# Substitutions in an antibody Fv directed at a bacterial 8-oxo-dGTP diphosphatase

A binder at this site has to match a chemically mixed surface, where aliphatic side chains lie among lysines, polar groups and exposed backbone, spread over helices, strands and loops. The target is an 8-oxo-dGTP diphosphatase from Bacillota, and the binder is an antibody Fv. Every structure and binding outcome described here is computed, not measured.

Target sequence: MTQVVAALIWNKTRLMICQRPKNKARGLLWEFVGGKVEPGETKPQALIRECREELAITVCVGEQFMETTHSYPDMTIHLTLFSCTIKEGTPKLLEHNDLRWITPEEITGFSFCPADQPILKRIMEENKK

Starting Fv: VH: QVQLQESGPGLVKPSETLSLTCTVSGFSISDYQWHWVRQAPGKGLEWLGVIFPIGLTNYNTPFTSRLTISVDTSKNQFSLKLSSVTAADTAVYYCARADGNALDHWGQGTLVTVSS VL: EIVLTQSPDFQSVTPKEKVTITCRASQSVGLGLHWYQQKPDQSPKLLIKHADDLMSGIPSRFSGSGSGTDFTLTINSLEAEDAATYYCQQGNIAPWTFGQGTKLEIK

In silico complex, binder last:
């Protein structure tokens, strides 16, 4: 089971979502920026590294928002999502096809990776008007 | 082998509610997003909306006040209700599975006629 | 809403000829443009996803190209069985939209 971390990055009322590159598993689906935890890393350390590698930003890692386990045909992941803010930098698309800042109400307008479904539900529930 | 099958009444009176069910076999409904698409006779394809397995929905703008899509994971089914129908709602209705941003599996379609 | 405009609406073609169908999006959809074939009284069938990814089991005479706003479906040597209506579709941002369709007939 692969340990994966991801960032729920807020800018006021909008959260960041990223579109996976075409040529990877689950290509062109939307996700939260992150990646695999490497040997010797803590989860916050992995997340800071992934945000730098993928978007050229440095994040402040806040509280754990949620964790979930999902089985894909190619792998089983344990996903841990942290609330984050951008400390430094402006996002650049170093690996992702596209990036959007969306309100929670806009979530259902995008096709997300299956593993994110429970996370999407919680984001929308916590942000009901 | 993945199969989708629409079921429901083929004739609906004006002002009543059109109700269809899509039965899914061959894989877990919880791993995908599920769509309804319709096609009026001799016309093109019109996207109606999507439901996520956890119950989140998005409806095409003209239908936001009349359309309800729901899912029943215990029956491996999802459903469409379209209220206050008129003759303009006469169409073949398809259920479909999304694989990413495309619809890779479609039901065979069911014609629903709105007529007195 | 993203409007997809196909060209031509209709084409009558001789077998073995090359056919080109275009789809233009009113705003960029990146690579999120897909092509479907629909034969009479049948459901649509996904041919190509993500502009140029040919689905398993689809003959190699079909190909796709393009990105952003301009996309092309090509049938390099038309077969009689290819008589159908072809649709492009974007699913990058809801509402998902389809082109109006291109009907191909065999002479």
């Amino acid at each position: 089971m692969t340990q994966v971390v991801a960032a729920l990055i807020w800018n006021k009322t909008r959260l960041m979502i990223c579109q996976r590159p075409k040529n990877k598993a689950r290509g062109l689906l939307w996700e939260f920026v992150g990646g695999k935890v490497e040997p010797g890393e803590t989860k916050p350390q992995a997340l800071i590294r992934e945000c730098r590698e993928e978007l050229a930003i440095t994040v402040c890692v806040g509280e754990q928002f949620m964790e979930t386990t999902h089985s894909y045909p190619d792998m089983t992941i344990h996903l841990t999502l942290f609330s984050c803010t951008i400390k430094e930098g402006t996002p650049k698309l170093l690996e992702h096809n596209d990036l959007r800042w969306i309100t929670p109400e806009e979530i259902t307008g995008f096709s997300f990776c299956p593993a994110d479904q429970p996370i999407l539900k919680r984001i929308m529930e916590e942000n009901k008007k | 082998q993945v199969q989708l099958q629409e079921s429901g009444p083929g004739l609906v009176k004006p002002s009543e509610t059109l109700s269809l069910t899509c039965t899914v076999s061959g894989f877990s409904i919880s791993d995908y997003q599920w769509h309804w698409v319709r096609q009026a006779p001799g016309k093109g394809l019109e996207w109606l909306g999507v439901i996520f397995p956890i119950g989140l929905t998005n409806y095409n703008t003209p239908f936001t006040s009349r359309l309800t899509i729901s899912v029943d994971t215990s029956k491996n089914q999802f459903s469409l209700k379209l209220s206050s129908v008129t003759a303009a709602d006469t169409a073949v209705y398809y259920c479909a599975r999304a694989d990413g941003n495309a619809l890779d599996h479609w039901g065979q379609g069911t014609l629903v006629t709105v007529s007195s | 809403e993203i409007v997809l405009t196909q060209s031509p609406d209709f084409q009558s073609v001789t077998p073995k000829e090359k056919v080109t169908i275009t789809c233009r999006a009113s705003q960029s959809v990146g690579l999120g443009l897909h092509w479907y074939q629909q034969k009479p009284d049948q459901s649509p069938k996904l041919l190509i996803k993500h502009a140029d990814d040919l689905m398993s089991g689809i003959p190699s005479r079909f190909s796709g190209s393009g990105s952003g706003t301009d996309f092309t479906l090509t049938i390099n040597s038309l077969e009689a069985e290819d008589a159908a209506t072809y649709y492009c579709q974007q699913g990058n941002i809801a509402p998902w939209t389809f082109g109006q369709g291109t009907k191909l007939e065999i002479k």

The prefixes H: and L: mark the binder's heavy and light chains, and target residues carry no prefix. Numbering is sequential along each chain and follows no antibody scheme. Each trial alters the incumbent, the best design so far, and is compared with it.

Trial 1. H:N101W, in CDR-H3, is predicted to destabilize the complex. The asparagine only grazes target Q19, L28, L29 and S111, and with tryptophan the Fv cannot be placed reliably on the target. The indole may be too large for this space, though that is an inference. The starting design remains the incumbent.

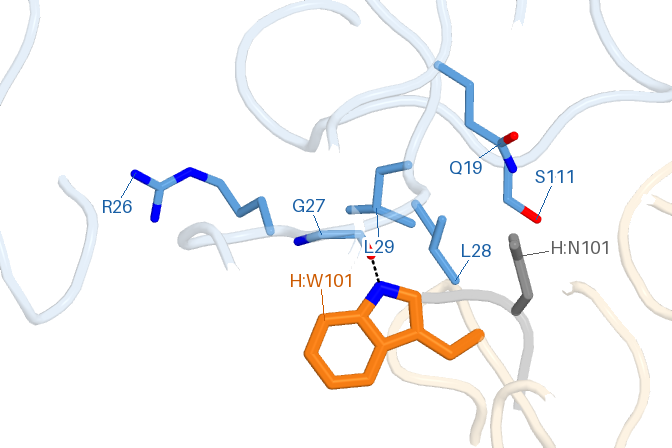
H:N101W with target Q19, L28, L29 and S111, showing the old side chain in gray, the new one in orange and target residues in blue. Here and below, any dashes link polar atoms that lie close in one sampled model; some don't hold up in repeat predictions, and the text doesn't count them.

Trial 2. The CDR-L1 substitution L:L31D also lowers predicted stability. Leucine rests against target K22, whereas the aspartate variant yields no dependable binding geometry. A carboxylate might seem a natural partner for lysine, but this position probably benefits from nonpolar contact with the lysine's hydrocarbon stem. Leucine stays.

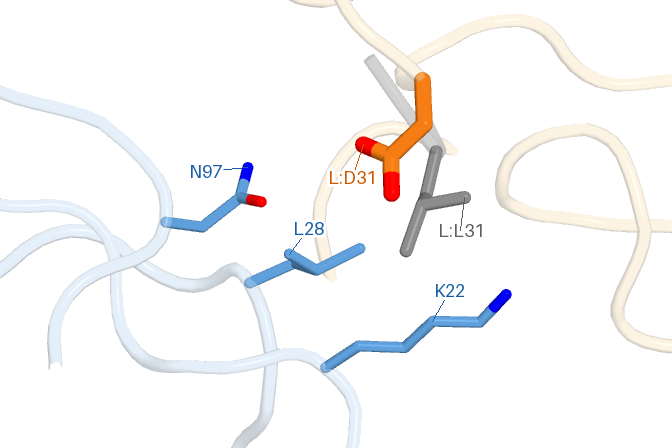
L:L31D beside target K22, L28 and N97.

Trial 3. H:N101F is predicted to make the complex less stable. The asparagine's faint contacts around target L28 and L29 again give way to an uncertain model. Two aromatic residues now fare poorly here, suggesting a preference for a smaller or more polar side chain, and asparagine is retained.

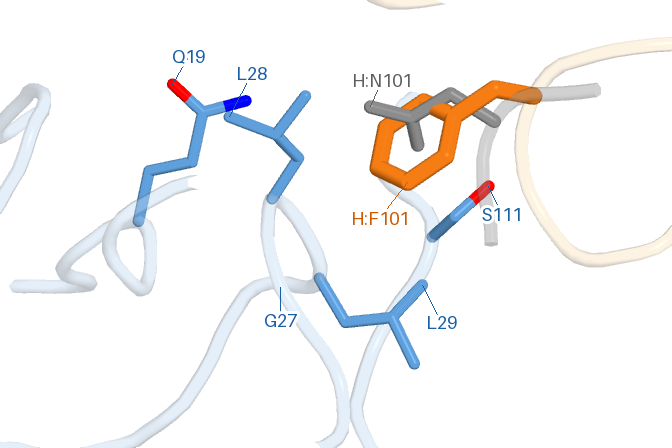
H:N101F among target Q19, L28, L29 and S111.

Trial 4. H:G100H, one position earlier in CDR-H3, leaves predicted stability about the same. Glycine scarcely reaches target L29 and S111, while histidine lies against R26 and L29. The added contact brings no evident benefit, so the incumbent stands.

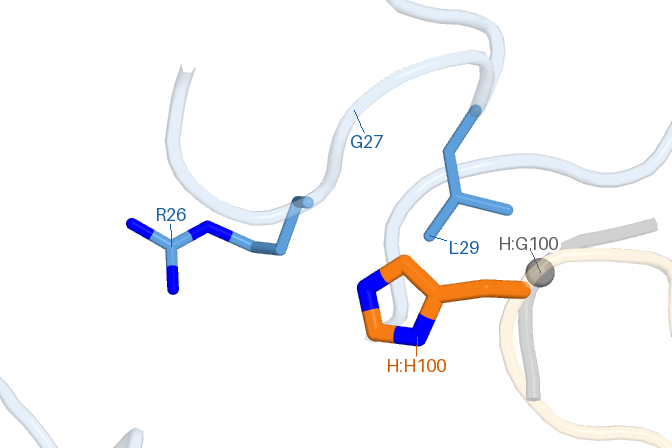
H:G100H with target R26, G27 and L29.

Trial 5. In CDR-H2, H:I54V is predicted to stabilize the complex. Both side chains contact Q117 and K121 on a target helix. Valine keeps the β-branched shape with one carbon fewer and might fit more easily, but the unchanged contacts do not explain the gain. This variant becomes the incumbent.

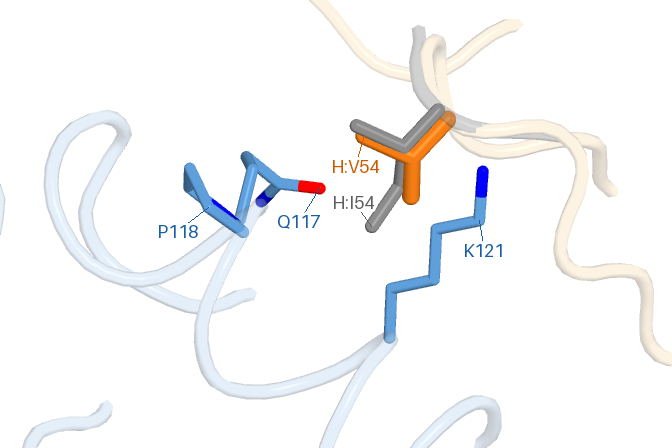
H:I54V next to target Q117, P118 and K121.

Trial 6. H:Q33E, in CDR-H1, produces a large predicted stabilization. Glutamine makes only glancing contact with target S111, F112 and Q117, whereas glutamate sits against the loop residue S111 and forms a hydrogen bond with it. The two side chains are similar in size, so the likely advantage is the carboxylate, a stronger hydrogen-bond acceptor than the amide. The substitution is carried forward.

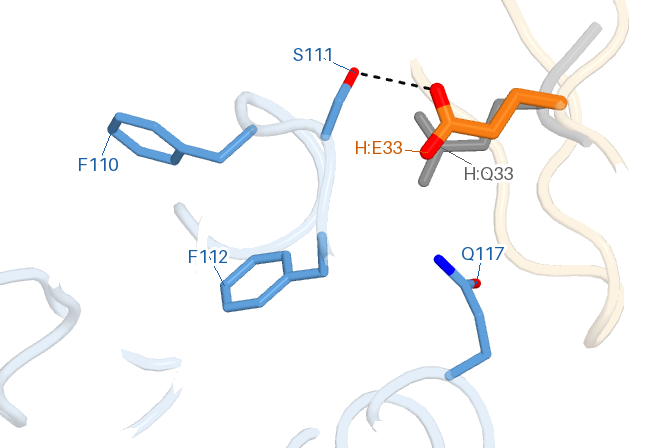
H:Q33E with target F110, S111, F112 and Q117.

Trial 7. H:G100F is predicted to destabilize the complex severely. Phenylalanine lies against target R26 alone, without glycine's faint contacts to L29 and S111. Because histidine is tolerated, neither a ring nor the loss of glycine seems sufficient to explain this. A wholly nonpolar ring that misses L29 may be poorly accommodated. Glycine is kept.

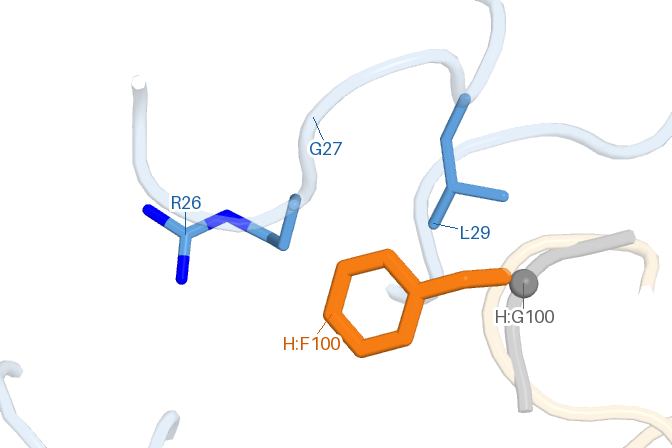
H:G100F near target R26, G27 and L29.

Trial 8. With L:A94Y in CDR-L3, predicted stability falls. Tyrosine preserves alanine's packing and backbone-to-backbone hydrogen bond with target G109, and adds contact with F110 and a hydrogen bond to S111. Elsewhere, however, H:N58 loses its hydrogen bond to T108. The larger residue may disturb the neighboring interface at a cost that exceeds its local gains, and the incumbent keeps alanine.

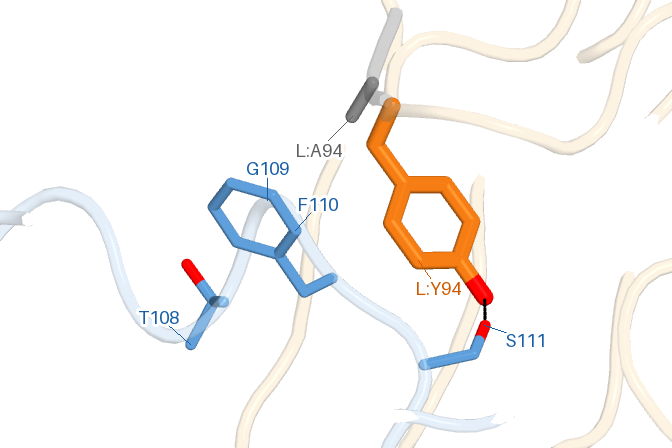
L:A94Y alongside target T108, G109, F110 and S111.

Trial 9. A large predicted destabilization follows H:L56V in CDR-H2. Leucine spans T108, L120 and M124, a mostly nonpolar patch on the target's helices, while the valine variant has no trustworthy modelled arrangement. Valine is also hydrophobic but is probably too short to cover the patch. The substitution is dropped.

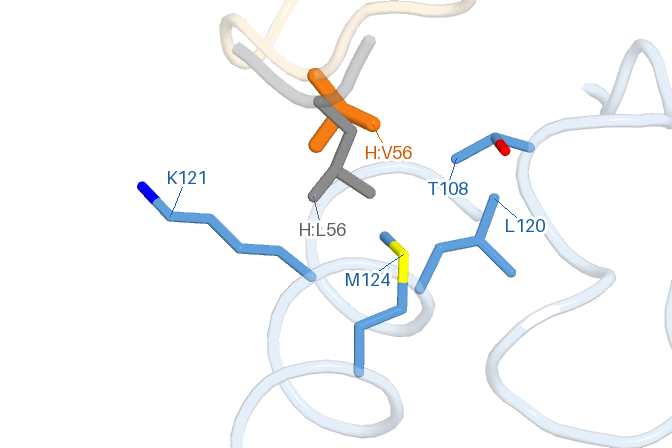
H:L56V with target T108, L120, K121 and M124.

Trial 10. H:G100N has little effect on predicted stability. Asparagine turns glycine's marginal approach to target L29 into a fuller contact. As with histidine, this earns no clear advantage, and the incumbent is unchanged.

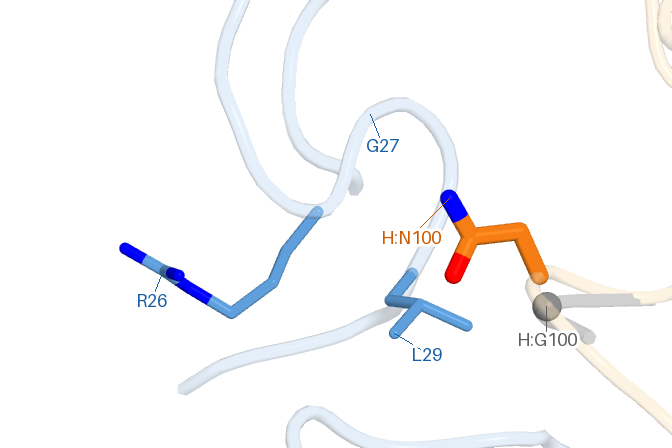
H:G100N beside target R26, G27 and L29.

Trial 11. The CDR-L2 substitution L:D53W is predicted to destabilize the complex. Aspartate forms a salt bridge with K22 in a target loop, but tryptophan merely brushes that lysine. Loss of the charge pair, with little packing in return, is the likely cause. Aspartate remains.

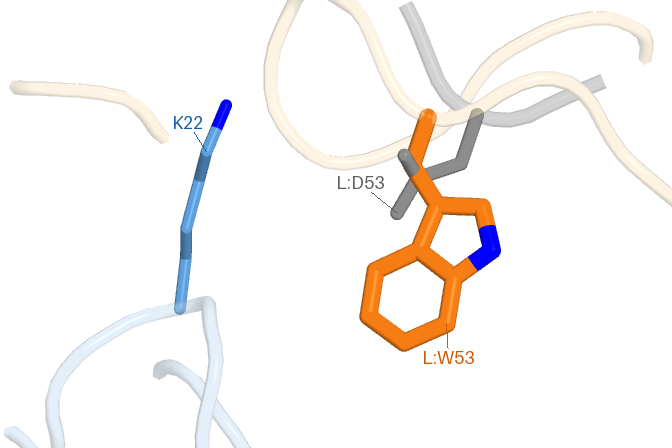
L:D53W and target K22.

Trial 12. L:G32V, in CDR-L1, is predicted to stabilize the complex greatly. Glycine hardly meets L28, on a target strand, whereas valine supplies a nonpolar surface against it. In addition, L:L31 gains contact with L28, and H:N101 forms a hydrogen bond to the L28 backbone and settles against L29. Packing is lost between H:E33 and S111 and between L:H50 and K22. Valine plausibly fills a gap and seats both chains better on the strand. This variant replaces the incumbent.

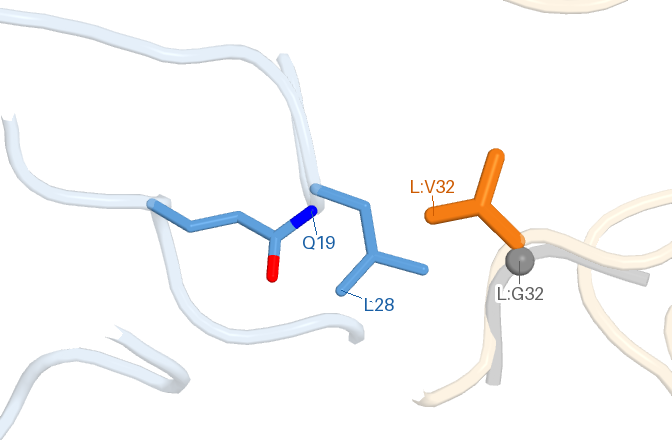
L:G32V with target Q19 and L28.

Trial 13. H:F52Q, in CDR-H2, is roughly neutral for predicted stability. In the incumbent, phenylalanine contacts only target T108, and glutamine just skims T108, F110, Q117 and L120. The ring therefore seems to contribute little in this background, but without a gain the substitution is not adopted.

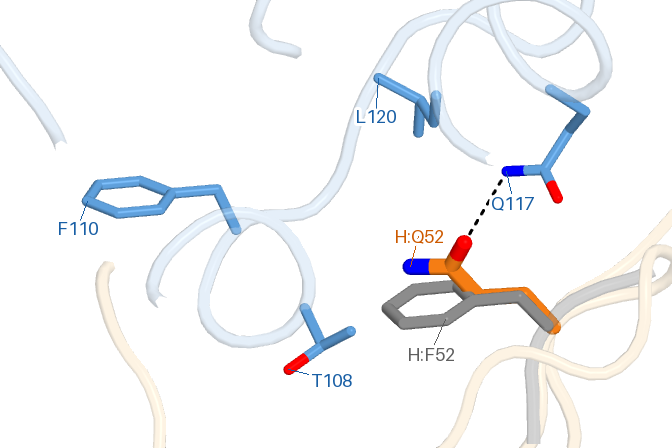
H:F52Q among target T108, F110, Q117 and L120.

Trial 14. H:G100E is predicted neither to stabilize nor to destabilize the complex appreciably. Unlike glycine, glutamate lies against target R26 and L29 and forms a hydrogen bond to the R26 backbone. Packing returns between H:E33 and S111 and between L:H50 and K22, while H:N101 loses its contact with L29. These changes, together with the cost of desolvating a charge, may cancel. The incumbent holds.

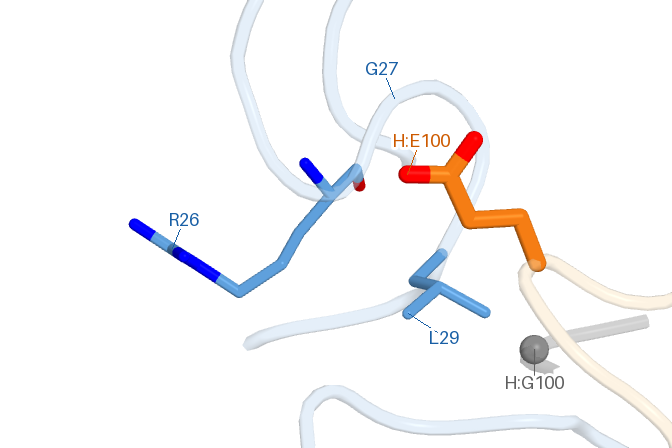
H:G100E next to target R26, G27 and L29.

The best design of the series is the trial 12 variant, which combines H:I54V, H:Q33E and L:G32V. Its interface is modelled with confidence, and its complex is predicted to be far more stable than that of the starting Fv.

Final Fv: VH: QVQLQESGPGLVKPSETLSLTCTVSGFSISDYEWHWVRQAPGKGLEWLGVIFPVGLTNYNTPFTSRLTISVDTSKNQFSLKLSSVTAADTAVYYCARADGNALDHWGQGTLVTVSS VL: EIVLTQSPDFQSVTPKEKVTITCRASQSVGLVLHWYQQKPDQSPKLLIKHADDLMSGIPSRFSGSGSGTDFTLTINSLEAEDAATYYCQQGNIAPWTFGQGTKLEIK

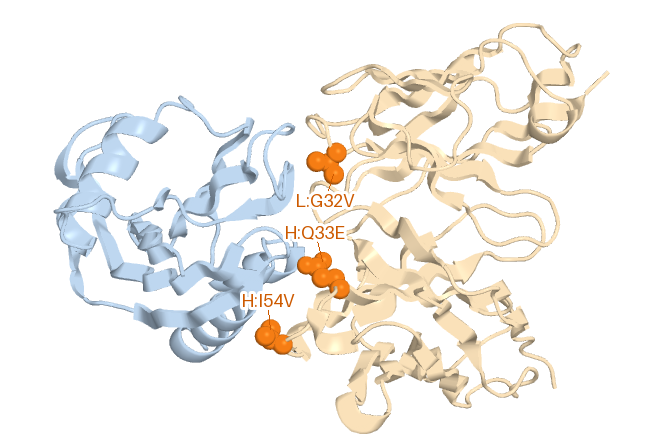
The final complex, with the target in pale blue, the binder in pale orange and the side chains that differ from the start as orange spheres.

The predictions favor aliphatic side chains of suitable size in two regions. On the target's helices, H:L56 reaches T108, L120 and M124, while the smaller H:V54 suits Q117 and K121. On the strand, L:V32 and L:L31 cover L28, whose backbone takes a hydrogen bond from the compact, polar H:N101. Acidic residues are favored where they have a well-placed partner: H:E33 at S111, and L:D53, alongside L:D52, at K22. The small L:A94 bonds to G109 through its backbone and leaves the hydrogen bond between H:N58 and T108 intact.

The predictions disfavor large aromatics in place of H:N101, L:A94 or L:D53, valine in place of H:L56, and aspartate in place of L:L31. H:F52 tolerates glutamine, and H:G100 accepts histidine, asparagine or glutamate but not phenylalanine, although none of the extra contacts at that position improves predicted binding.